# A minibinder against an Fe/B12 periplasmic-binding domain

An arginine, followed directly by a proline in a surface loop, marked the site on the target, an Fe/B12 periplasmic-binding domain-containing protein from an Alphaproteobacteria bacterium. Every structure and binding outcome here was computed, and none was measured.

Target sequence: MYFNKQTKIISLNATTFEEICSEIKMIGKEVNKIEVAERLIQVANNKKNNLIKKKFNKKLLLLEWIDPYFSPGHWIPEQIEMAGFQSVVGKKGEKSVELSAEKINELNPDYIGLICCGYNLEENKLFANKLYEDSRINNLDAIKNEQVFAFDSNSYFSRPSLRIMDGAEQLREAIIYSNKNNHCKRNY

Starting binder, 64 residues: MSRRERRRRRALLRFYFPVLRAILLDKDLDDDDDDDDSDERLSEGYDAELNFDPPSLIITRRRR

Computed backbone of the complex, before any changes:
């Protein structure tokens, strides 16, 4: 006895770049298009391989929420490391972590990046005002010296996408190569 | 569910339907889908549904 259709179920559990690639391969296999899936993955791996050639020995704190403060988990620590920065909190594959103001002061990052979940670049730029106005942390050198940056979290950080390598590139371009589009001025 | 958690779940939804479509059509990823889709009829005879608990993508091939 035969059925009219075939149904496949793919578990979605990715928390790292490698696991994202594995899920994309599984999707490609189930629709008989694995070579297309592998081509998409190879583009991301080429970007990764170029990025990991440089390290800058600087501490970068990314914030995926600001009231309360959260540092990101899952694949985002990998993006920080691939960009050449030292990730100061969170490990790849682990959950996001709520941060107290006291903890942020202890971490004393060289740079702070805003990637609030599901928000774009301009929306994240507006959140920088809350950092500059937060008397609990605004004596940090990074904040006093306006080393605060914003990014399009929705497209490049918030979801398990091969675009996460583009996100890692943007961290480097904004912070090291001074792309002013991401820089957050006080009172923006 | 907190506001942060809701936005994270929406980001998940926006990823898997466009990925499946990009693979089927051999195209770059496209992120213009709305957040509140929970299923999608796809070209090439596939239907897809996103289940949230446990998180899974359900792909059904229609017979012609």
């Amino acid at each position: 006895m035969y059925f009219n259709k075939q149904t496949k179920i793919i578990s979605l559990n990715a928390t790292t770049f490698e696991e994202i690639c594995s899920e994309i391969k599984m999707i490609g296999k189930e629709v008989n298009k694995i070579e297309v899936a592998e081509r998409l993955i190879q583009v991301a791996n080429n970007k990764k391989n170029n990025l990991i050639k440089k390290k800058f020995n600087k501490k970068l704190l990314l914030l995926e929420w600001i009231d309360p403060y959260f540092s990101p988990g899952h694949w985002i620590p990998e993006q920080i490391e691939m960009a050449g920065f030292q990730s100061v909190v969170g490990k790849k594959g682990e959950k996001s972590v709520e941060l107290s103001a006291e903890k942020i002061n202890e971490l004393n990052p060289d740079y702070i990046g805003l990637i609030c979940c599901g928000y774009n670049l301009e929306e994240n730029k507006l959140f920088a005002n809350k950092l500059y106005e937060d008397s609990r942390i605004n004596n940090l050198d990074a904040i006093k010296n306006e080393q605060v940056f914003a990014f399009d979290s929705n497209s490049y950080f918030s979801r398990p996408s091969l675009r996460i390598m583009d996100g890692a590139e943007q961290l480097r371009e904004a912070i090291i190569y001074s792309n002013k589009n991401n820089h957050c001025k006080r009172n923006y | 569910m907190s506001r942060r958690e809701r936005r994270r779940r929406r980001a998940l939804l926006r990823f898997y339907f466009p990925v499946l479509r990009a693979i089927l059509l051999d195209k770059d990823l496209d992120d213009d889908d709305d957040d509140d889709d929970s299923d999608e009829r796809l070209s090439e005879g596939y239907d897809a549904e996103l289940n949230f608990d446990p998180p899974s993508l359900i792909i059904t091939r229609r017979r012609r």

Changes were made in the binder, and each variant was compared with the parent sequence, the best design up to that point.

## The binder's helices and strands

The starting binder had no reliable pose, so its residues had no assignable contacts. The first variant changed R to T at position 4 (first helix), I to D at 58 (second strand) and R to H at 63 (tail). Predicted binding was weaker, though without a pose for either design the cause was unclear.

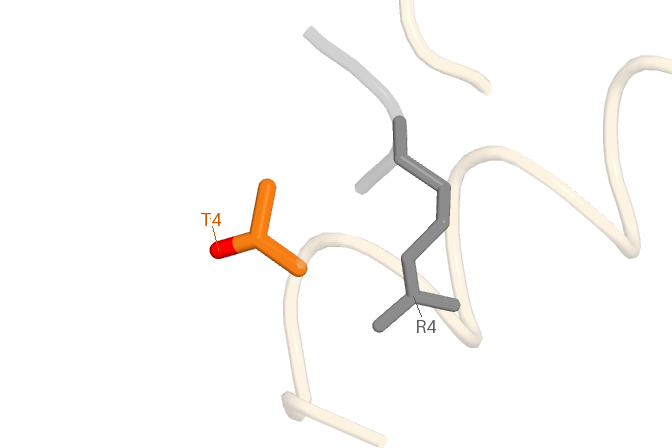
R to T at position 4, with the parent laid onto the variant's pose and no target residue nearby; close-ups show old side chains gray, new ones orange and target residues blue. The close-ups each come from a single predicted structure, whose polar contacts are dashed; the text goes by what most predictions agree on, which may be fewer bonds.

Two first-helix changes followed, R to A at position 7 and L to Q at 24. Predicted binding stayed about the same, and placement remained uncertain.

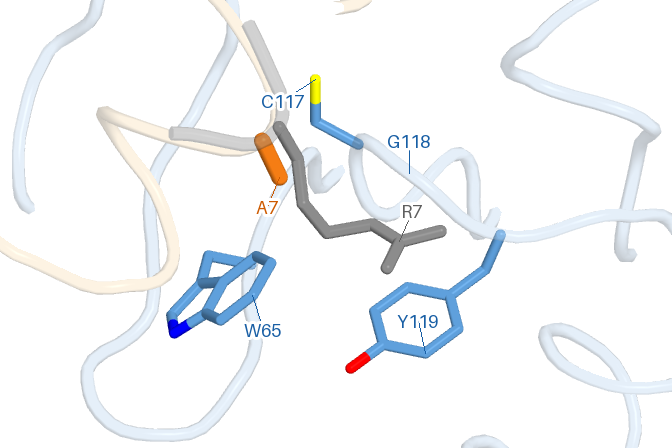
R to A at position 7, with target W65, C117, G118 and Y119.

R to Q at position 4 was paired with P to D at 55, in the loop before the second strand. The model gave weaker binding, with no dependable contacts to explain it.

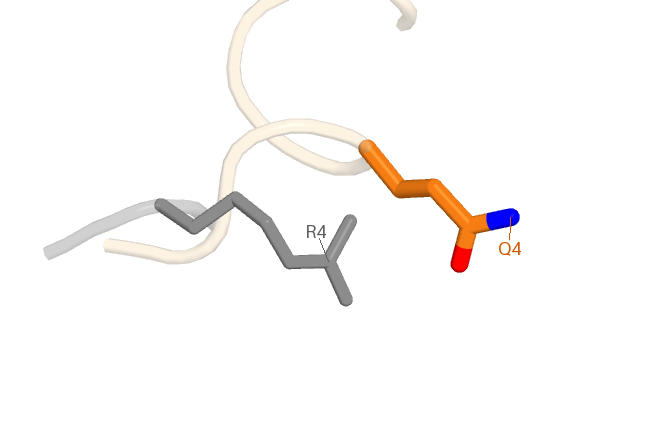
R to Q at position 4, with the parent laid onto the variant's pose and no target residue nearby.

Next came R to Y at position 3, L to P at 20 and T to V at 60. Predicted binding weakened. No pose settled, though proline may have disrupted the first helix.

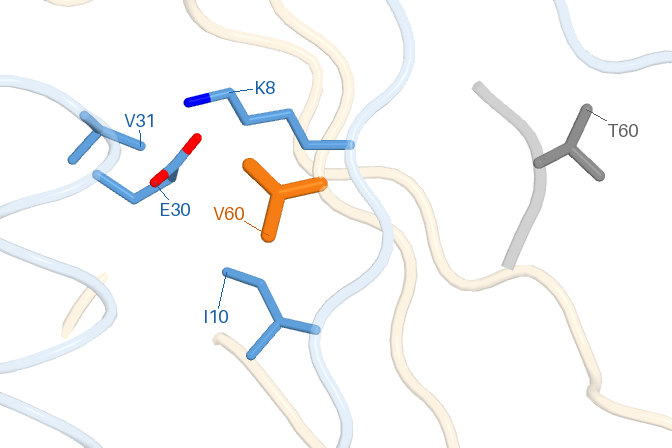
T to V at position 60, with the parent laid onto the variant's pose, near target K8, I10, E30 and V31.

A to Y at position 11 accompanied Y to F at 46, in the first strand. Predicted binding was essentially unchanged, and the pose was still unresolved.

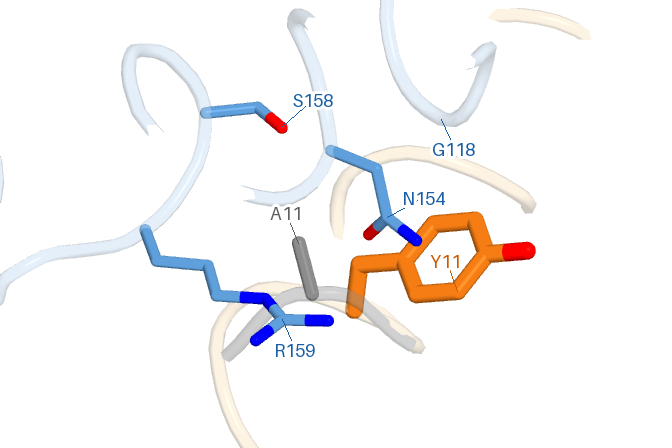
A to Y at position 11, with target G118, N154, S158 and R159.

Another variant combined F to W at position 15, D to Y at 31 (second helix) and L to E at 57 (second strand). Binding was predicted to be weaker, for reasons the uncertain structure could not show.

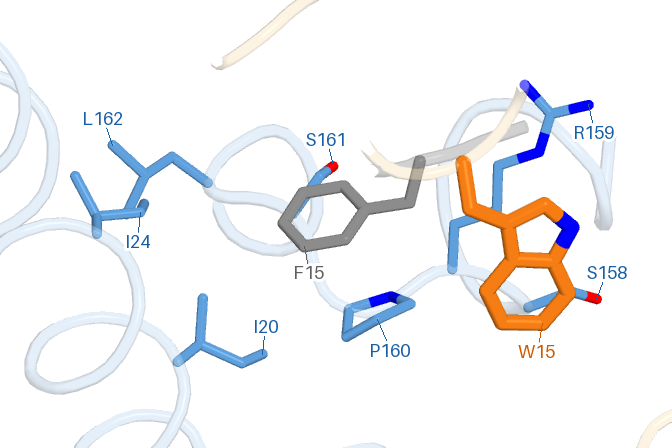
F to W at position 15, with target I20, I24 and S158 through L162.

## The target loops around H74 and R159

L to R at position 12 and D to N at 26, in the loop after the first helix, replaced residues with no established contacts. Predicted binding became stronger, and a credible pose appeared. Binder R12 hydrogen-bonded to target H74 and lay against W75 and P160, while binder N26 touched target V36 and hydrogen-bonded to R39. Arginine's long stem and polar tip plausibly suited this mix of rings and polar groups, though credit belonged to the pair, which became the parent sequence.

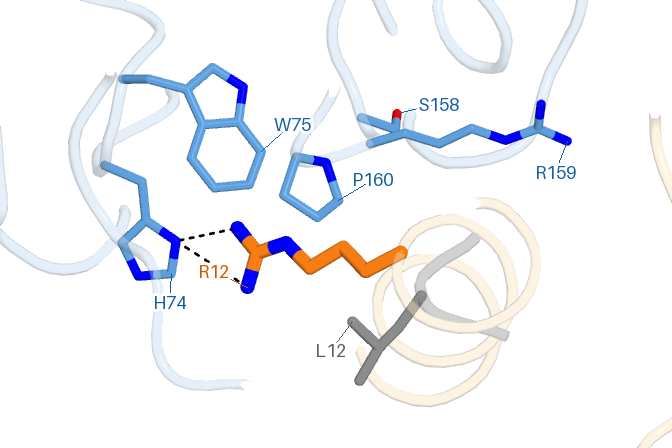
L to R at position 12, with target H74, W75, S158, R159 and P160.

The next changes were A to D at position 11, D to E at 31 and S to Q at 56. The alanine had grazed target G118, N154, S158 and R159, the aspartate had bonded to target Y156 and R163, and the serine had skimmed target I9 through L12. Predicted binding was much stronger, and all three were kept. Binder D11 formed a salt bridge with target R159, E31 retained only the Y156 hydrogen bond, and Q56 rested on target I9. Binder D34 and D35 gained salt bridges to target R163 and R159, respectively. Charge pairing probably outweighed the contacts lost at binder R3 and R4.

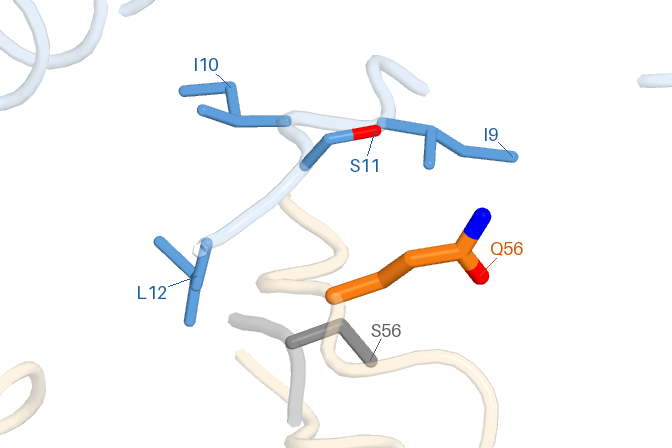
S to Q at position 56, with target I9, I10, S11 and L12.

R to Q at position 8 came with K to R at 27. The old arginine had paired with target E64 and touched C117; the lysine had brushed target R39 and L40. The prediction was for stronger binding, making this the parent sequence. Binder Q8 kept only the C117 contact and R27 just reached L40, which did not explain the gain. Shifts elsewhere may have helped: binder R12 settled against target H74, L29 against R163, and D34 hydrogen-bonded to S155.

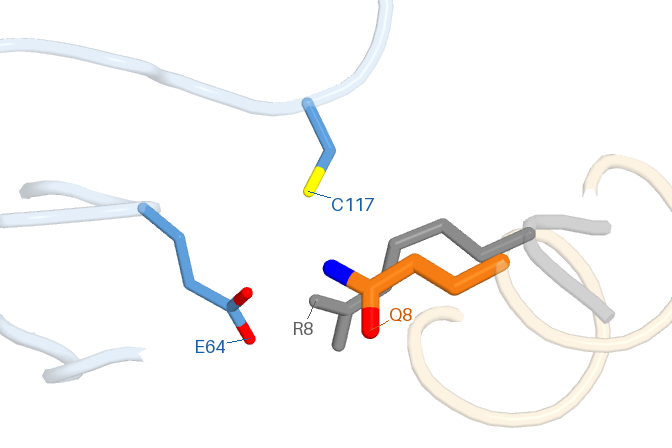
R to Q at position 8, with target E64 and C117.

## The target's helix and strand edge

One variant made R to L at position 12, Y to M at 16 and L to K at 24. The arginine had contacted target H74, P160 and the S158 backbone. The tyrosine had nestled among target L12, E23, I27 and P160, hydrogen-bonding to E23, and the leucine had touched target V31. Predicted binding was far weaker, and the pose became unreliable. Removing polar anchors while putting charge beside a valine was the likely cost.

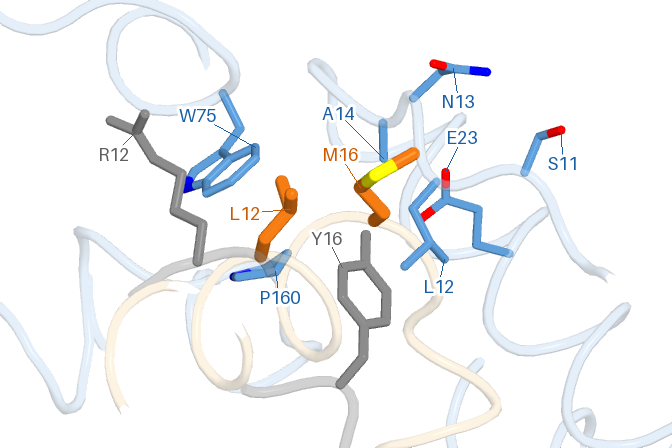
Y to M at position 16 and R to L at 12, laid onto the parent's pose, with target S11 through A14, E23, W75 and P160.

Y to F at position 16 removed the hydroxyl beside target E23, and R to P at 61 replaced a residue whose backbone bonded to target Q6. Weaker binding was predicted. Binder F16 kept its nonpolar neighbors but lost E23, and P61 merely touched Q6. Proline lacks a backbone NH, so both changes plausibly cost hydrogen bonding.

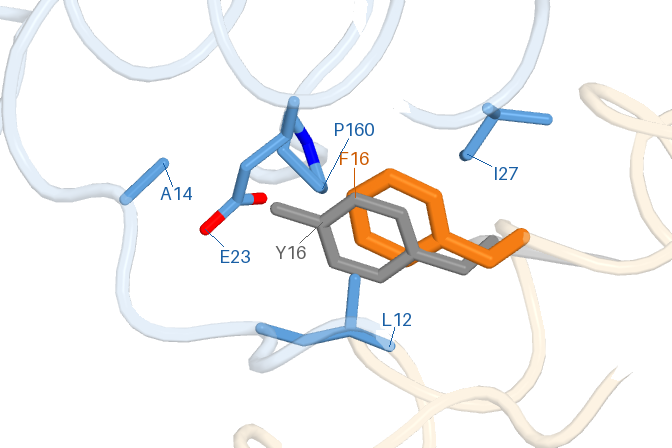
Y to F at position 16, with target L12, A14, E23, I27 and P160.

R to K at position 4, P to G at 55 and R to Q at 64 were combined. Binder R4 had paired with target E64 and lain on W65 and F70, P55 had packed and backbone-bonded with target L12, and R64 had touched target F3. Predicted binding fell sharply. K4 preserved its partners and added target S96, but G55 kept only the backbone bond and Q64 had no lasting contact. Lost packing at those last two positions seemed the likelier cause.

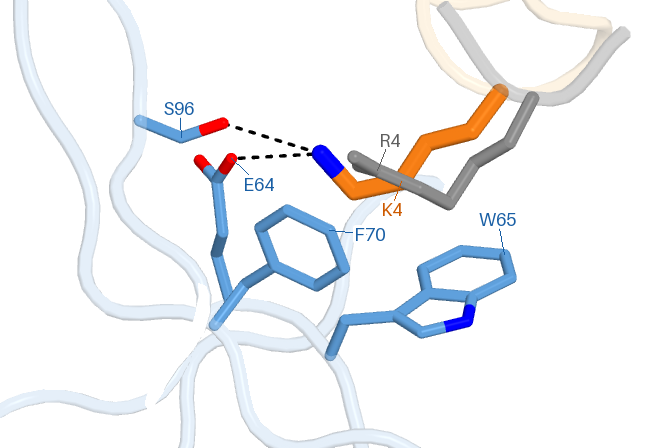
R to K at position 4, with target E64, W65, F70 and S96.

Then came L to I at position 29, Y to F at 46 and I to V at 59. The leucine had rested on target R163. The other two had packed against target V31, the tyrosine also bonding to its backbone and the isoleucine to that of target K8. The result was much weaker predicted binding. Binder I29 shifted to target L162, F46 lost the hydrogen bond, and V59 no longer reached V31. These conservative changes apparently loosened a close fit.

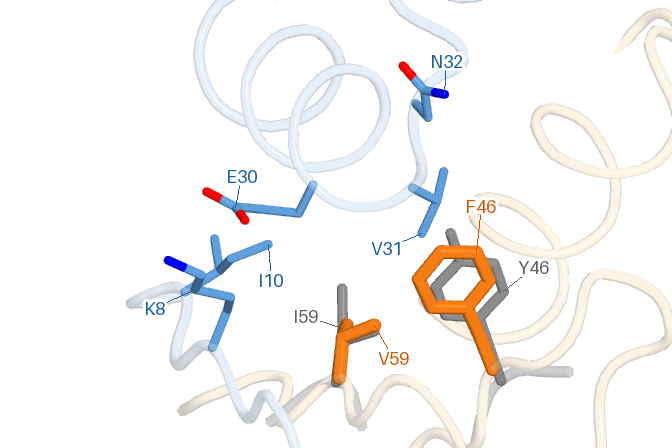
I to V at position 59 and Y to F at 46, with target K8, I10, E30, V31 and N32.

I to F at position 23, P to H at 55 and Q to M at 56 replaced residues touching, respectively, target I27 and K33, L12, and I9. Binding was modelled as far weaker, with no trustworthy pose. The larger rings may have crowded the interface.

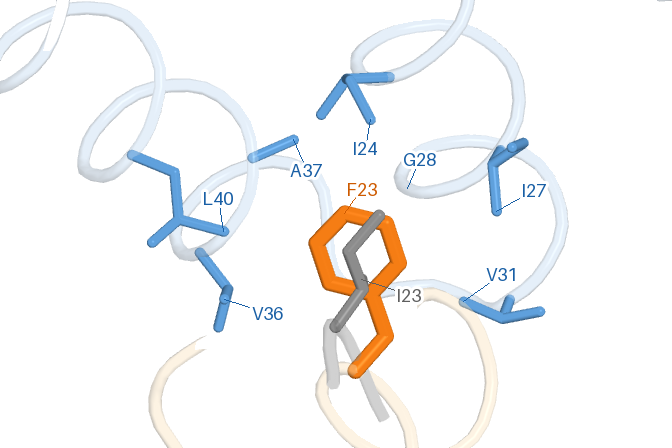
I to F at position 23, with target I24, I27, G28, V31, V36, A37 and L40.

## Around target L12

D to P at position 28, which had only grazed target L40, joined P to G at 55, which had rested on target L12. Predicted binding was much weaker. Binder P28 still grazed L40, G55 again lost the packing, and D34 left target S155. Glycine's flexibility may have unsettled the loop leading into the second strand.

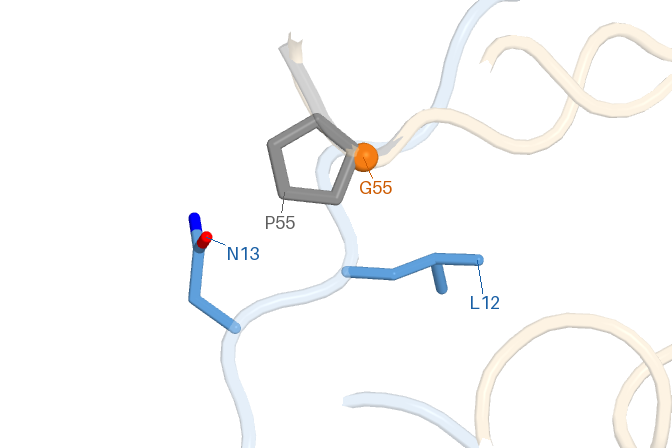
P to G at position 55, with target L12 and N13.

L to Q at position 13, D to G at 30 and Q to N at 56 altered residues that had touched target L12, R163 (faintly) and I9, respectively. A large weakening of predicted binding followed. Binder N56 added a hydrogen bond to target S11 and G30 stayed marginal, but Q13 lost L12. Nonpolar cover of that leucine probably mattered more than the added bond.

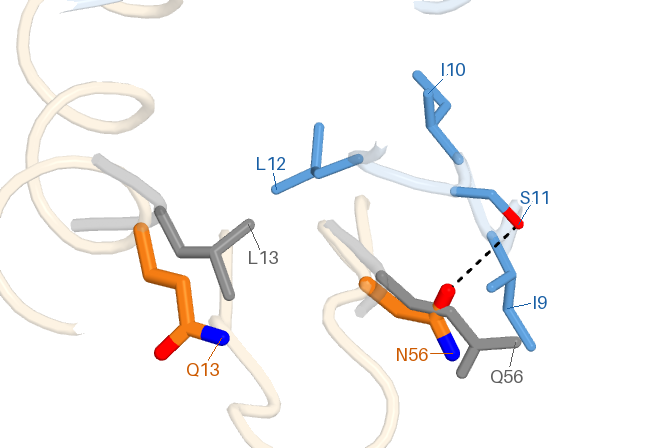
Q to N at position 56 and L to Q at 13, with target I9 through L12.

Y to F at position 16 was also paired with P to G at 55, both original residues having packed against target L12. Predicted binding came out far weaker. The bond to target E23 and the proline's packing both disappeared. The drop exceeded that seen when F16 accompanied P61, suggesting a substantial cost from glycine.

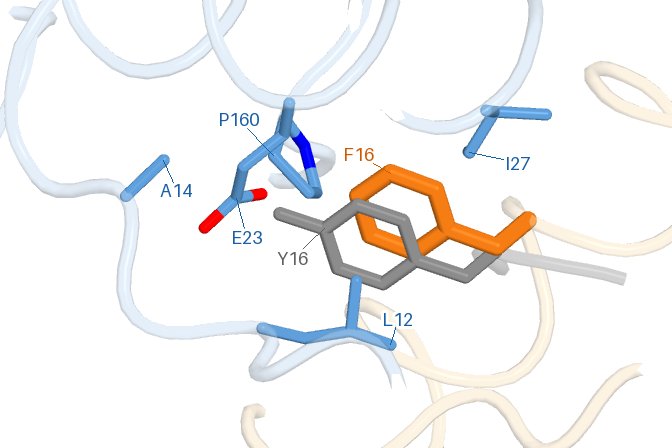
Y to F at position 16, with target L12, A14, E23, I27 and P160.

D to E at position 11, the salt-bridge partner of target R159, was combined with Y to F at 16 and P to G at 55. Again, predicted binding was much weaker. Binder E11 kept the bridge, but the same losses recurred at 16 and 55, and binder D34 lost its hydrogen bonds to target S155 and R159. The longer acid evidently could not compensate.

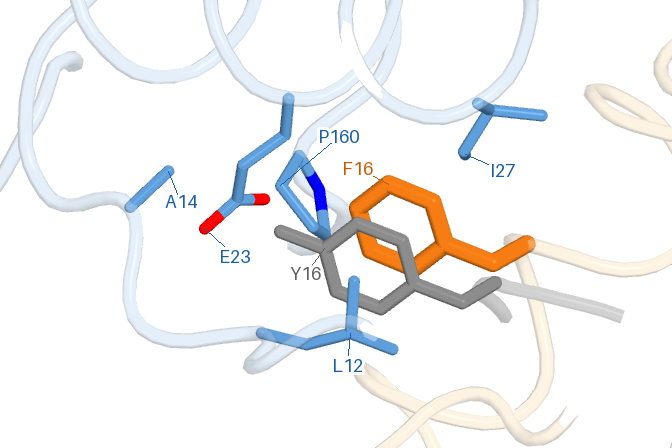
Y to F at position 16, with target L12, A14, E23, I27 and P160.

## What this target wants

The best design carried R8Q, A11D, L12R, D26N, K27R, D31E and S56Q. Its interface was confidently modelled, and its predicted binding was far stronger than at the start.

Final binder: MSRRERRQRRDRLRFYFPVLRAILLNRDLDEDDDDDDSDERLSEGYDAELNFDPPQLIITRRRR

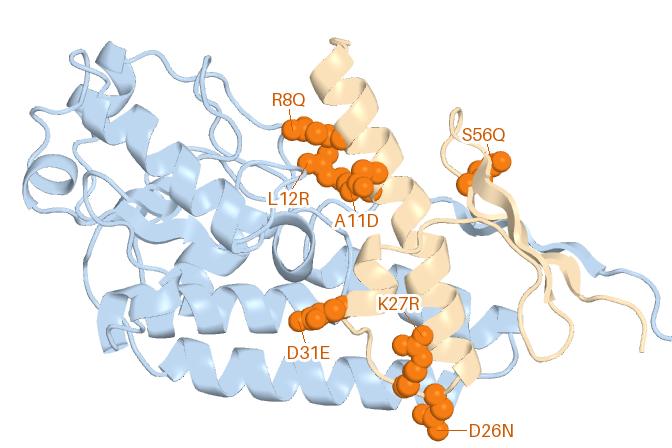
The final complex, with the target pale blue, the binder pale orange and side chains differing from the start as orange spheres.

The predictions favored acids at binder positions 11 and 34 facing target R159 and R163, arginine at 12 against target H74 and P160, and asparagine at 26 beside target R39. They favored tyrosines at 16 and 46, bonding to target E23 and the V31 backbone. Nonpolar binder residues L13, L20, I23, L24, P55, L57 and I59 covered target L12, I27 and V31, while backbone bonds from binder 55, 57, 59 and 61 ran along target L12, I10, K8 and Q6.

The predictions disfavored variants that removed those tyrosine hydroxyls, put glycine at 55 or proline at 61, or made the nonpolar face smaller, bulkier or more polar. Because changes always came in groups, each preference for a single position remained an inference.